# Substitutions in a helical minibinder against an oyster chitin-binding protein

The target is a chitin-binding type-2 domain-containing protein from Crassostrea gigas, possibly a single domain of it: MIARASCLGSLETVGIVNDCPVSEEEWRKAAVMKNCSAYASQCDKPDRFVYHCVINTFLNETLEVCAYGKTIHLGHCTEYSQSGNRIQESFRTNCSRFTQNPCPIGYHSTEAYKYPGCYDLTKQKKTQATTGTTQPSHKASTTVSNKNMSSHLERYIFTGLWYK

The starting design is an 84-residue minibinder: QNLSPEQKKKLSEADKAYEEEYKEYMKQKRKALYAVVDKFKNNGLKFTEEQKKYLRSFVKDFLEYPYPGEADKKRLKLYREYLQ

Structure prediction before any mutation:
Amino acid sequence: MIARASCLGSLETVGIVNDCPVSEEEWRKAAVMKNCSAYASQCDKPDRFVYHCVINTFLNETLEVCAYGKTIHLGHCTEYSQSGNRIQESFRTNCSRFTQNPCPIGYHSTEAYKYPGCYDLTKQKKTQATTGTTQPSHKASTTVSNKNMSSHLERYIFTGLWYK
Amino acid sequence: QNLSPEQKKKLSEADKAYEEEYKEYMKQKRKALYAVVDKFKNNGLKFTEEQKKYLRSFVKDFLEYPYPGEADKKRLKLYREYLQ
């Protein structure tokens, strides 16, 4: 049995915003105003249905949305996918390499405000023909790519194991 | 702003293409986790009960999709036994 990864109520809560909160206090205030619990009646886990302000999949908008929170792994920005109706890893981004406020390899989606460089990616889309994508090379570097990802993941997991 | 039927079709096609790329990303993500846990198991690493609870929870959270293929199902069964 697998719990649902999302709640359909999210779709009704999507709103485009000019700016996301960039502090805990601003996030908390925005969360109160969004009042996600009012839209959670049909969710199988309504206590997970919480405020988010995140980038979209095309990196050209910032969105407010109520959705299930989740841990964002592998050093990516947090995004909301409207077609998938879920919070997910923005796999084309790498916030762990930001010079200012880099994200860790794992963080909760409701902490997205701590890494405002992710929101700044939507501003770079103003240049018309230029894509702001920071996609890793999709060259035929298969085994090496998996080793790099697994090596970072191994260190991350090992750290968490030994603090137990 | 209302979009033409042609614009709506292009957006839908772009969303579907992104979702296919996301599925490929998830496949690589699963493979990375498998490489790590297989390495722990193959090296004979043993964990305390608290560490096993942590690792079981991490694996579940990391592998958010519920429909692994048959090879994935066999691997997950081995991990459950290893972390029992």
């Amino acid at each position: 049995m697998i719990a649902r990864a999302s709640c359909l109520g999210s779709l009704e809560t999507v709103g485009i915003v000019n700016d996301c909160p960039v502090s805990e206090e601003e996030w908390r205030k925005a969360a109160v105003m969004k009042n996600c619990s009012a839209y959670a009646s049909q969710c199988d886990k309504p206590d997970r249905f919480v405020y988010h302000c995140v980038i979209n999949t095309f990196l050209n908008e910032t969105l407010e949305v109520c959705a299930y929170g989740k841990t964002i792994h592998l050093g990516h920005c947090t995004e909301y996918s409207q077609s998938g109706n879920r919070i997910q890893e923005s796999f084309r981004t790498n916030c762990s390499r930001f010079t200012q406020n880099p994200c860790p390899i794992g963080y909760h989606s409701t902490e997205a405000y701590k890494y405002p460089g992710c929101y700044d990616l939507t501003k770079q889309k103003k240049t018309q023909a230029t894509t702001g994508t920071t996609q890793p090379s999709h060259k035929a570097s298969t085994t090496v790519s998996n080793k790099n990802m697994s090596s970072h993941l191994e260190r991350y997991i090992f750290t968490g194991l030994w603090y137990k | 702003q209302n979009l033409s039927p042609e614009q709506k079709k292009k957006l839908s096609e772009a969303d579907k293409a992104y979702e296919e790329e996301y599925k490929e990303y998830m496949k690589q993500k699963r493979k990375a986790l498998y490489a790590v846990v297989d390495k722990f198991k193959n090296n004979g690493l043993k964990f305390t009960e608290e560490q096993k609870k942590y690792l079981r929870s991490f694996v579940k959270d990391f592998l958010e999709y519920p429909y692994p293929g048959e090879a994935d199902k066999k691997r997950l069964k081995l991990y459950r036994e290893y972390l029992q």

Two binder helices form most of the starting interface. Helix 1 runs from target F58, past a patch around target F91 and R92, to a target helix bearing M149, L153 and I157. Binder helix 2 meets that same helix and a target strand carrying T71 and H73.

All structures are predicted, and all effects on binding are computed from them rather than measured. Each variant is built on and compared with the baseline, the best design up to that point.

## Aromatic contacts and the target's H73 strand

Y22S+F58V ranks far lower than the starting design. In the baseline, binder Y22 lies against target R86, Q88 and F91, while binder F58 spans target H73, L153, Y156 and I157. The variant cannot be placed reliably on the target. Trading two rings for short side chains probably removes buried surface from both helices, though their separate costs are unknown.

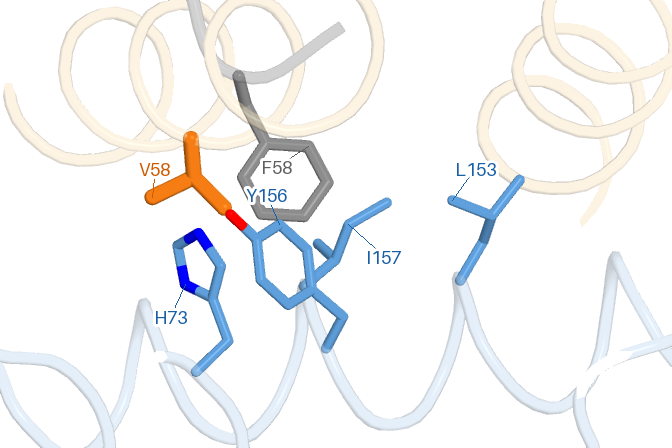
F58V is shown with the old side chain in gray, the new one in orange, and target H73, L153, Y156 and I157 in blue. Each close-up shows one of several predicted models, with close polar atoms joined by dashes; the text counts only contacts that most of the models share.

Q28N+F58M+D61N also ranks far lower. Binder Q28 only grazes target N146 and M149, but binder D61 hydrogen-bonds to target T71 and H73, next to where the binder's F58 sits. An amide at 61 removes the charge and changes the available hydrogen bonds. With no dependable model of the complex, the loss cannot be assigned to one substitution.

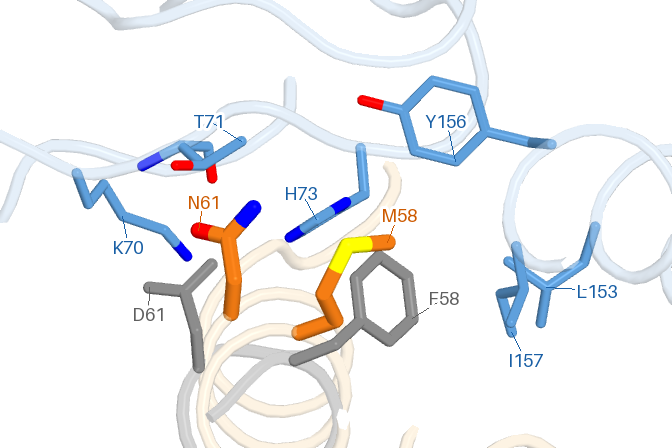
F58M and D61N are overlaid on the earlier design's pose, near target K70, T71, H73 and L153.

A35S+F58M ranks higher and becomes the baseline. Binder position 35 only brushes target S150, as either alanine or serine. M58 keeps the contacts with target H73 and L153, gives up Y156 and I157, and adds a backbone hydrogen bond to H73. Elsewhere, binder Y25, Q28 and F47 settle against target M149, N146 and I157, respectively, while binder L33, V36 and F47 lose contact with target L153, S150 and L161.

Flexible methionine may let the helices seat better, although a contribution from S35 is not excluded. F58M is evidently tolerated here, which points to Q28N, D61N or the combination in the preceding variant.

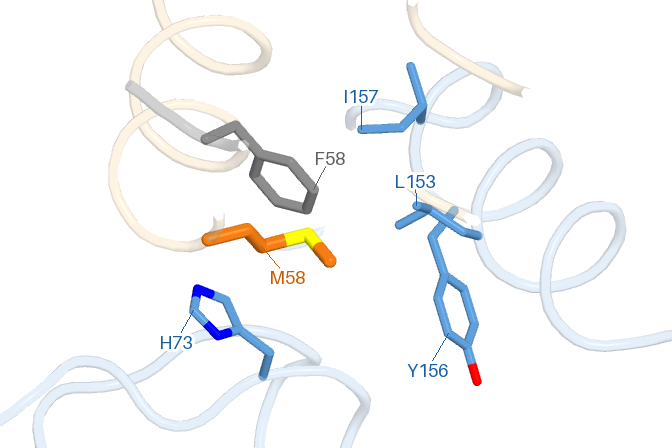
F58M is shown among target H73, L153, Y156 and I157.

## Charged and nonpolar contacts along helix 1

With E21Q+K39Y, the design ranks far lower. Two salt bridges disappear, from binder E21 to target R92 and from binder K39 to target E154, and neither new residue finds a lasting partner. The binder shifts, and its Y25 and Q28 lose packing too. Lost charge pairing at one or both sites is a plausible cause.

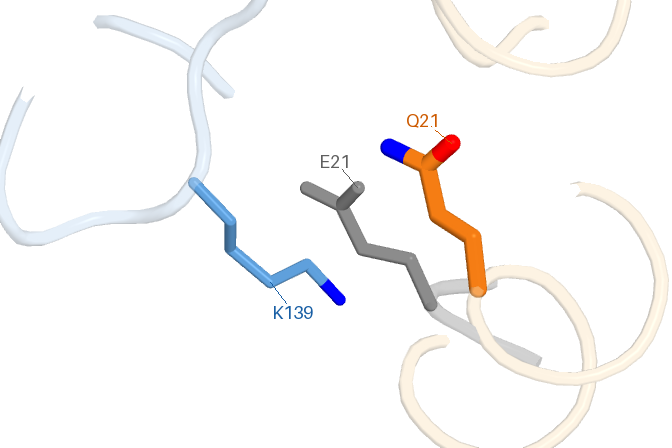
E21Q is shown near target K139, with the old binder overlaid on the new pose.

K29L+S57T ranks far lower than the baseline. Binder K29 rests on target H73 and L74, hydrogen-bonds to H73 and forms a salt bridge with E89, despite the nearby positive charge of target K70. Binder S57 touches target T71 and also hydrogen-bonds to H73. The variant has no well-defined placement. Leucine cannot supply lysine's polar interactions, and threonine adds a branch that helices accommodate less readily, so either could contribute.

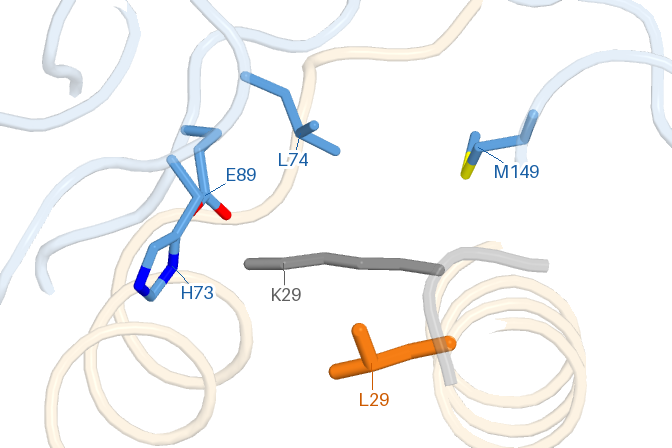
K29L is overlaid on the earlier design's pose, beside target H73, L74, E89 and M149.

D15E+Q28N+P68I ranks higher, and all three substitutions are carried forward. Binder E15 still meets target F58 and S83, binder N28 still meets target N146 and M149, and loop position 68 has no persistent target contact before or after. Binder L11 now reaches target F58 and binder V36 reaches target I157, while binder K39 loses its packing against target E154 but keeps the salt bridge.

The added nonpolar contacts may account for the gain, but they do not reveal which substitution causes it. With Q28N and F58M both accepted, D61N becomes the likeliest liability in Q28N+F58M+D61N.

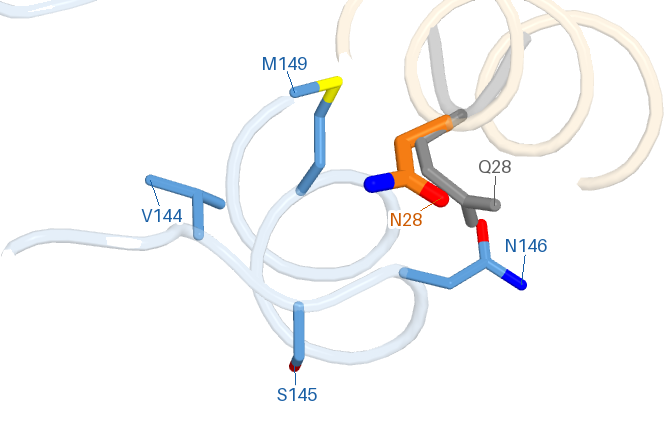
Q28N is shown with target V144, S145, N146 and M149.

## The face against the target helix

K31G+A32L+L33K ranks far lower. In the baseline, binder A32 sits against target M149 and S150, binder L33 skims target L153, and binder K31 has no stable partner on the target. The prediction gives no trustworthy arrangement for the variant. Glycine could destabilize helix 1, and lysine at 33 puts a charge near a nonpolar surface. The effect of the larger residue at 32 cannot be separated from these.

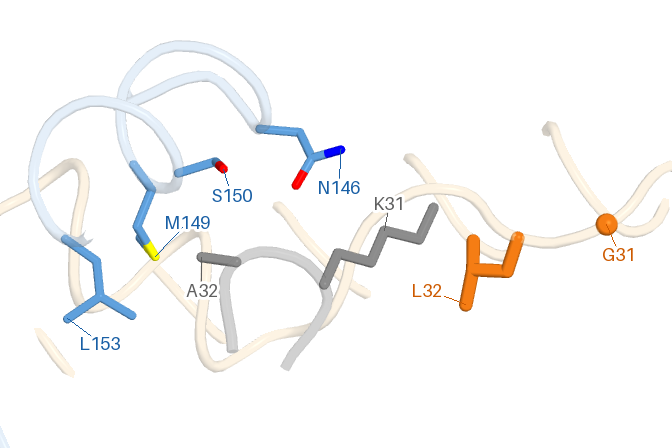
A32L and K31G are overlaid on the earlier design's pose, facing target N146, M149, S150 and L153.

A far lower rank also follows E15T+V36E+K39D. Binder V36 is originally nestled among target L153, E154 and I157, and binder K39 pairs with E154. The variant docks differently: its T15 has left target F58 and S83 and grazes F158, its E36 brushes target I105, and its D39 pairs with target R97. Two new carboxylates near target E154, one replacing a hydrophobic side chain, probably disfavor the original arrangement.

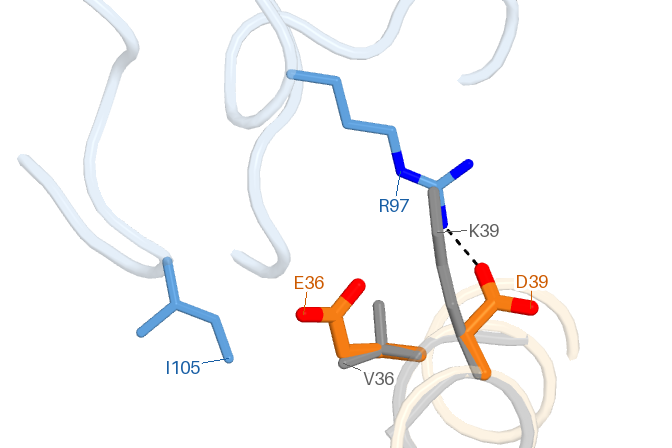
V36E and K39D are shown with target R97 and I105, with the old binder overlaid on the new pose.

## The interface rim

L45F+K60R ranks about level with the baseline and is not retained. Binder L45 has only a glancing contact with target F158, and F45 makes no consistent contact. Arginine at 60 leaves a positive charge near target R48, just as lysine does. Binder K39 moves its packing from target F158 to E154. Binder D61 loses its hydrogen bond to target H73, suggesting that this particular bond is dispensable.

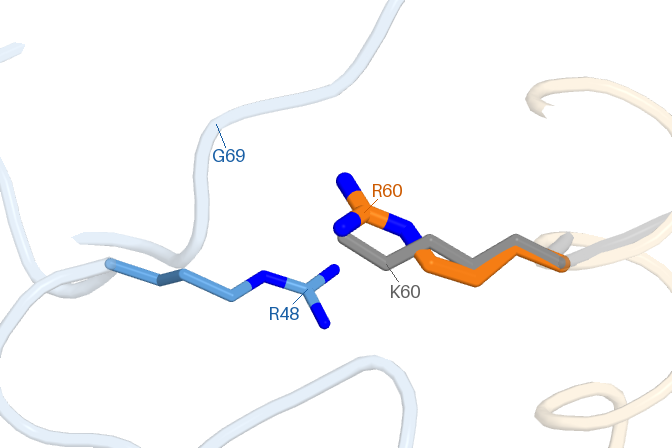
K60R is shown near target R48 and G69.

L11P+K31E leaves the rank essentially unchanged, so the baseline stays. Proline loses the contact between binder L11 and target F58, and binder position 31 remains unengaged with either charge. Target I157 exchanges its contact with binder V36 for one with Y54. Proline usually disrupts helices, but may be tolerated here because it lies toward the start of helix 1, at the edge of the site.

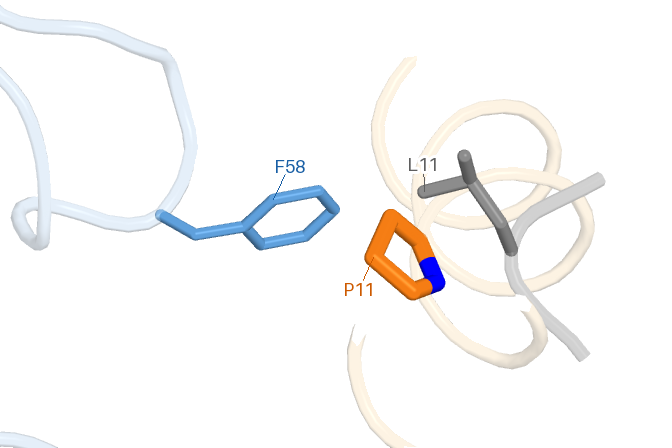
Binder L11P is shown beside target F58.

## The target's F91 patch and neighboring surfaces

Y22V+M58I+E64D ranks far lower. Binder V22 keeps target F91 but loses R86 and Q88. Whereas binder M58 fits against target H73, L74 and L153, I58 only skims I157. Binder E64 contacts target R4 and A5 and forms a salt bridge with R48, none of which the shorter D64 maintains. The binder shifts, also breaking its E19 salt bridge to target R86 and its Y25 hydrogen bond to target E89. Reduced reach across these positions is a reasonable explanation.

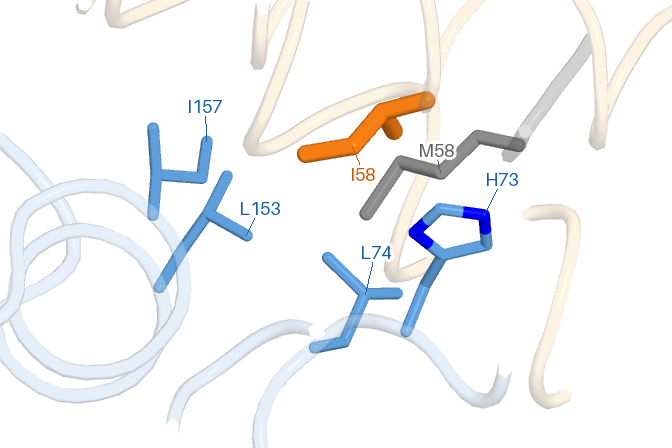
M58I is shown among target H73, L74, L153 and I157.

Y18N+A32L+K60T ranks about the same as the baseline and is set aside. Binder N18 gives up the tyrosine's packing against target E79, F91 and R92 and its hydrogen bond to E79, but keeps T57 and hydrogen-bonds to R92. Binder L32 extends to target L153, and T60 removes a like charge near target R48. Gains and losses may cancel. Because leucine fits at 32 here, the earlier drop with K31G+A32L+L33K more likely involves the other two substitutions.

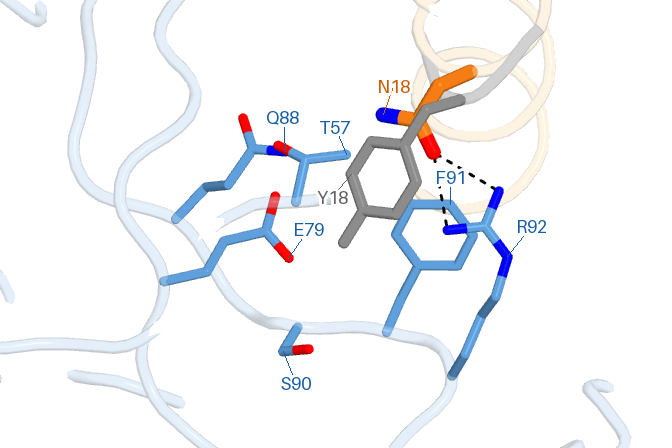
Y18N is shown with target T57, E79, F91 and R92.

E21D+Y22F makes no appreciable difference to the rank and is not adopted. Binder D21 preserves both the contact with target F91 and the salt bridge to R92. Binder F22 still lies against target Q88 and F91, though no longer R86. An acid at 21 and a ring at 22 thus appear to matter more than the acid's length or the ring's hydroxyl.

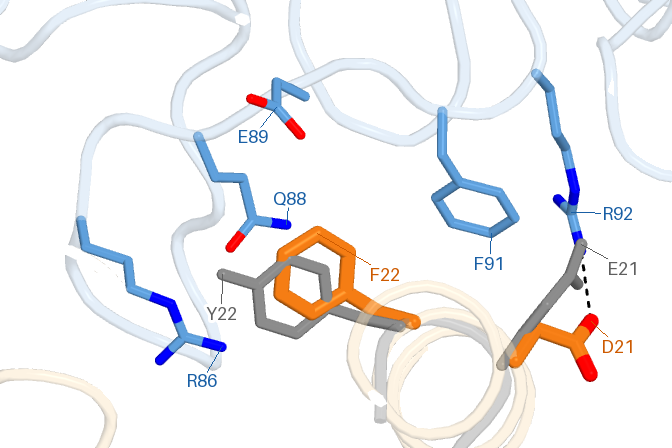
Y22F and E21D are shown with target R86, Q88, F91 and R92.

N28D+K39Y ranks on a par with the baseline, which is kept. Binder D28 retains target N146 but loses M149. Binder Y39 rests against target F158 without the salt bridge to E154. That bridge therefore seems optional, making E21Q the more probable source of the drop with E21Q+K39Y.

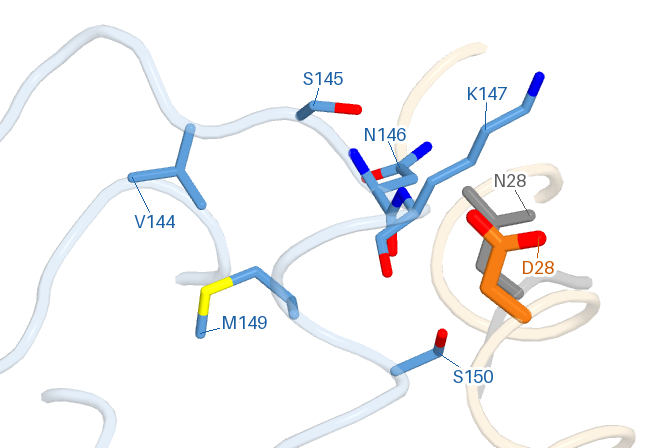
N28D is shown beside the target segment from V144 to K147, with M149 and S150.

Y22D+Y25N+Y54L ranks lower. Binder D22 forms a salt bridge with target R86 but loses the ring's packing. Binder N25 keeps target F91 and hydrogen-bonds to N146, giving up the tyrosine's bonds to H76 and E89. Binder L54 still touches target I105 and Y156, but cannot reproduce the hydrogen bonds from Y54 to the backbone of target L74 and I105. The new polar interactions apparently do not make up for what the tyrosines jointly provide.

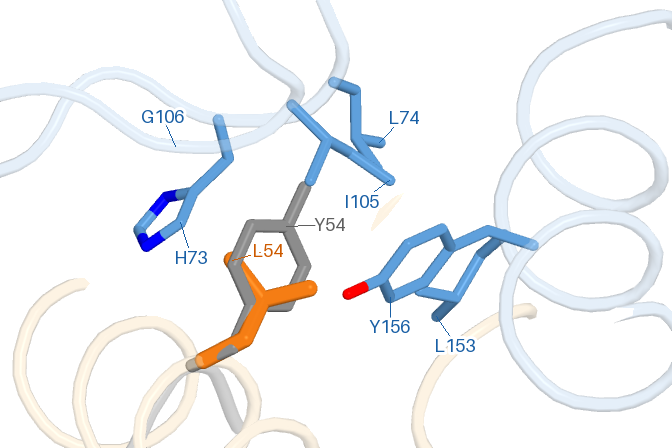
Y54L is shown among target H73, L74, I105, G106 and Y156.

## The complete interface

The best design carries D15E+Q28N+A35S+F58M+P68I. It ranks far higher than the starting design, and its interface is predicted with confidence.

Its sequence is: QNLSPEQKKKLSEAEKAYEEEYKEYMKNKRKALYSVVDKFKNNGLKFTEEQKKYLRSMVKDFLEYPYIGEADKKRLKLYREYLQ

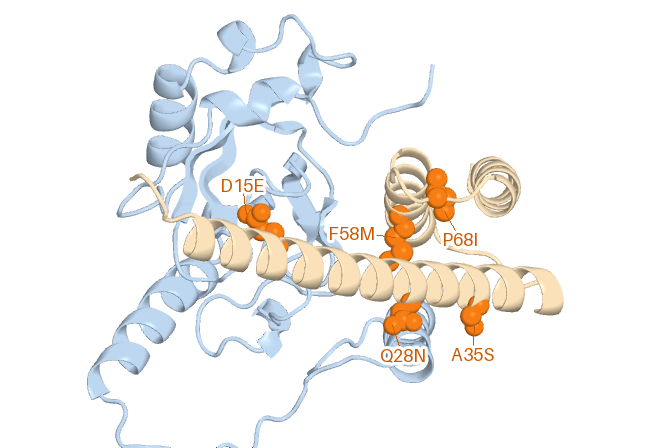
The final complex is shown with the target in pale blue, the binder in pale orange, and side chains that differ from the start as orange spheres.

Because every variant combines substitutions, preferences at single positions are inferences. Around target F91, the predictions favor binder aromatics flanked by complementary charges: tyrosine or phenylalanine at 22, tyrosine at 25 to reach target H76 and E89, an acid at 21 for target R92, and lysine at 29 for target E89.

Against the target helix, they favor nonpolar binder residues, with alanine or leucine at 32, valine at 36 and flexible methionine at 58, while F40, F47 and L55 cover target I157. The favored polar contacts on helix 2 come from Y54 to the target backbone, S57 and D61 near target H73, and the long acid E64 opposite target R48.

Binder positions 11, 18, 28, 31, 39, 45 and 60 each accept some change at little predicted cost. The predictions disfavor combinations that remove the ring at 22, neutralize 21, 29 or 61, put valine or isoleucine at 58, introduce glycine at 31 with lysine at 33, or place acids opposite target E154.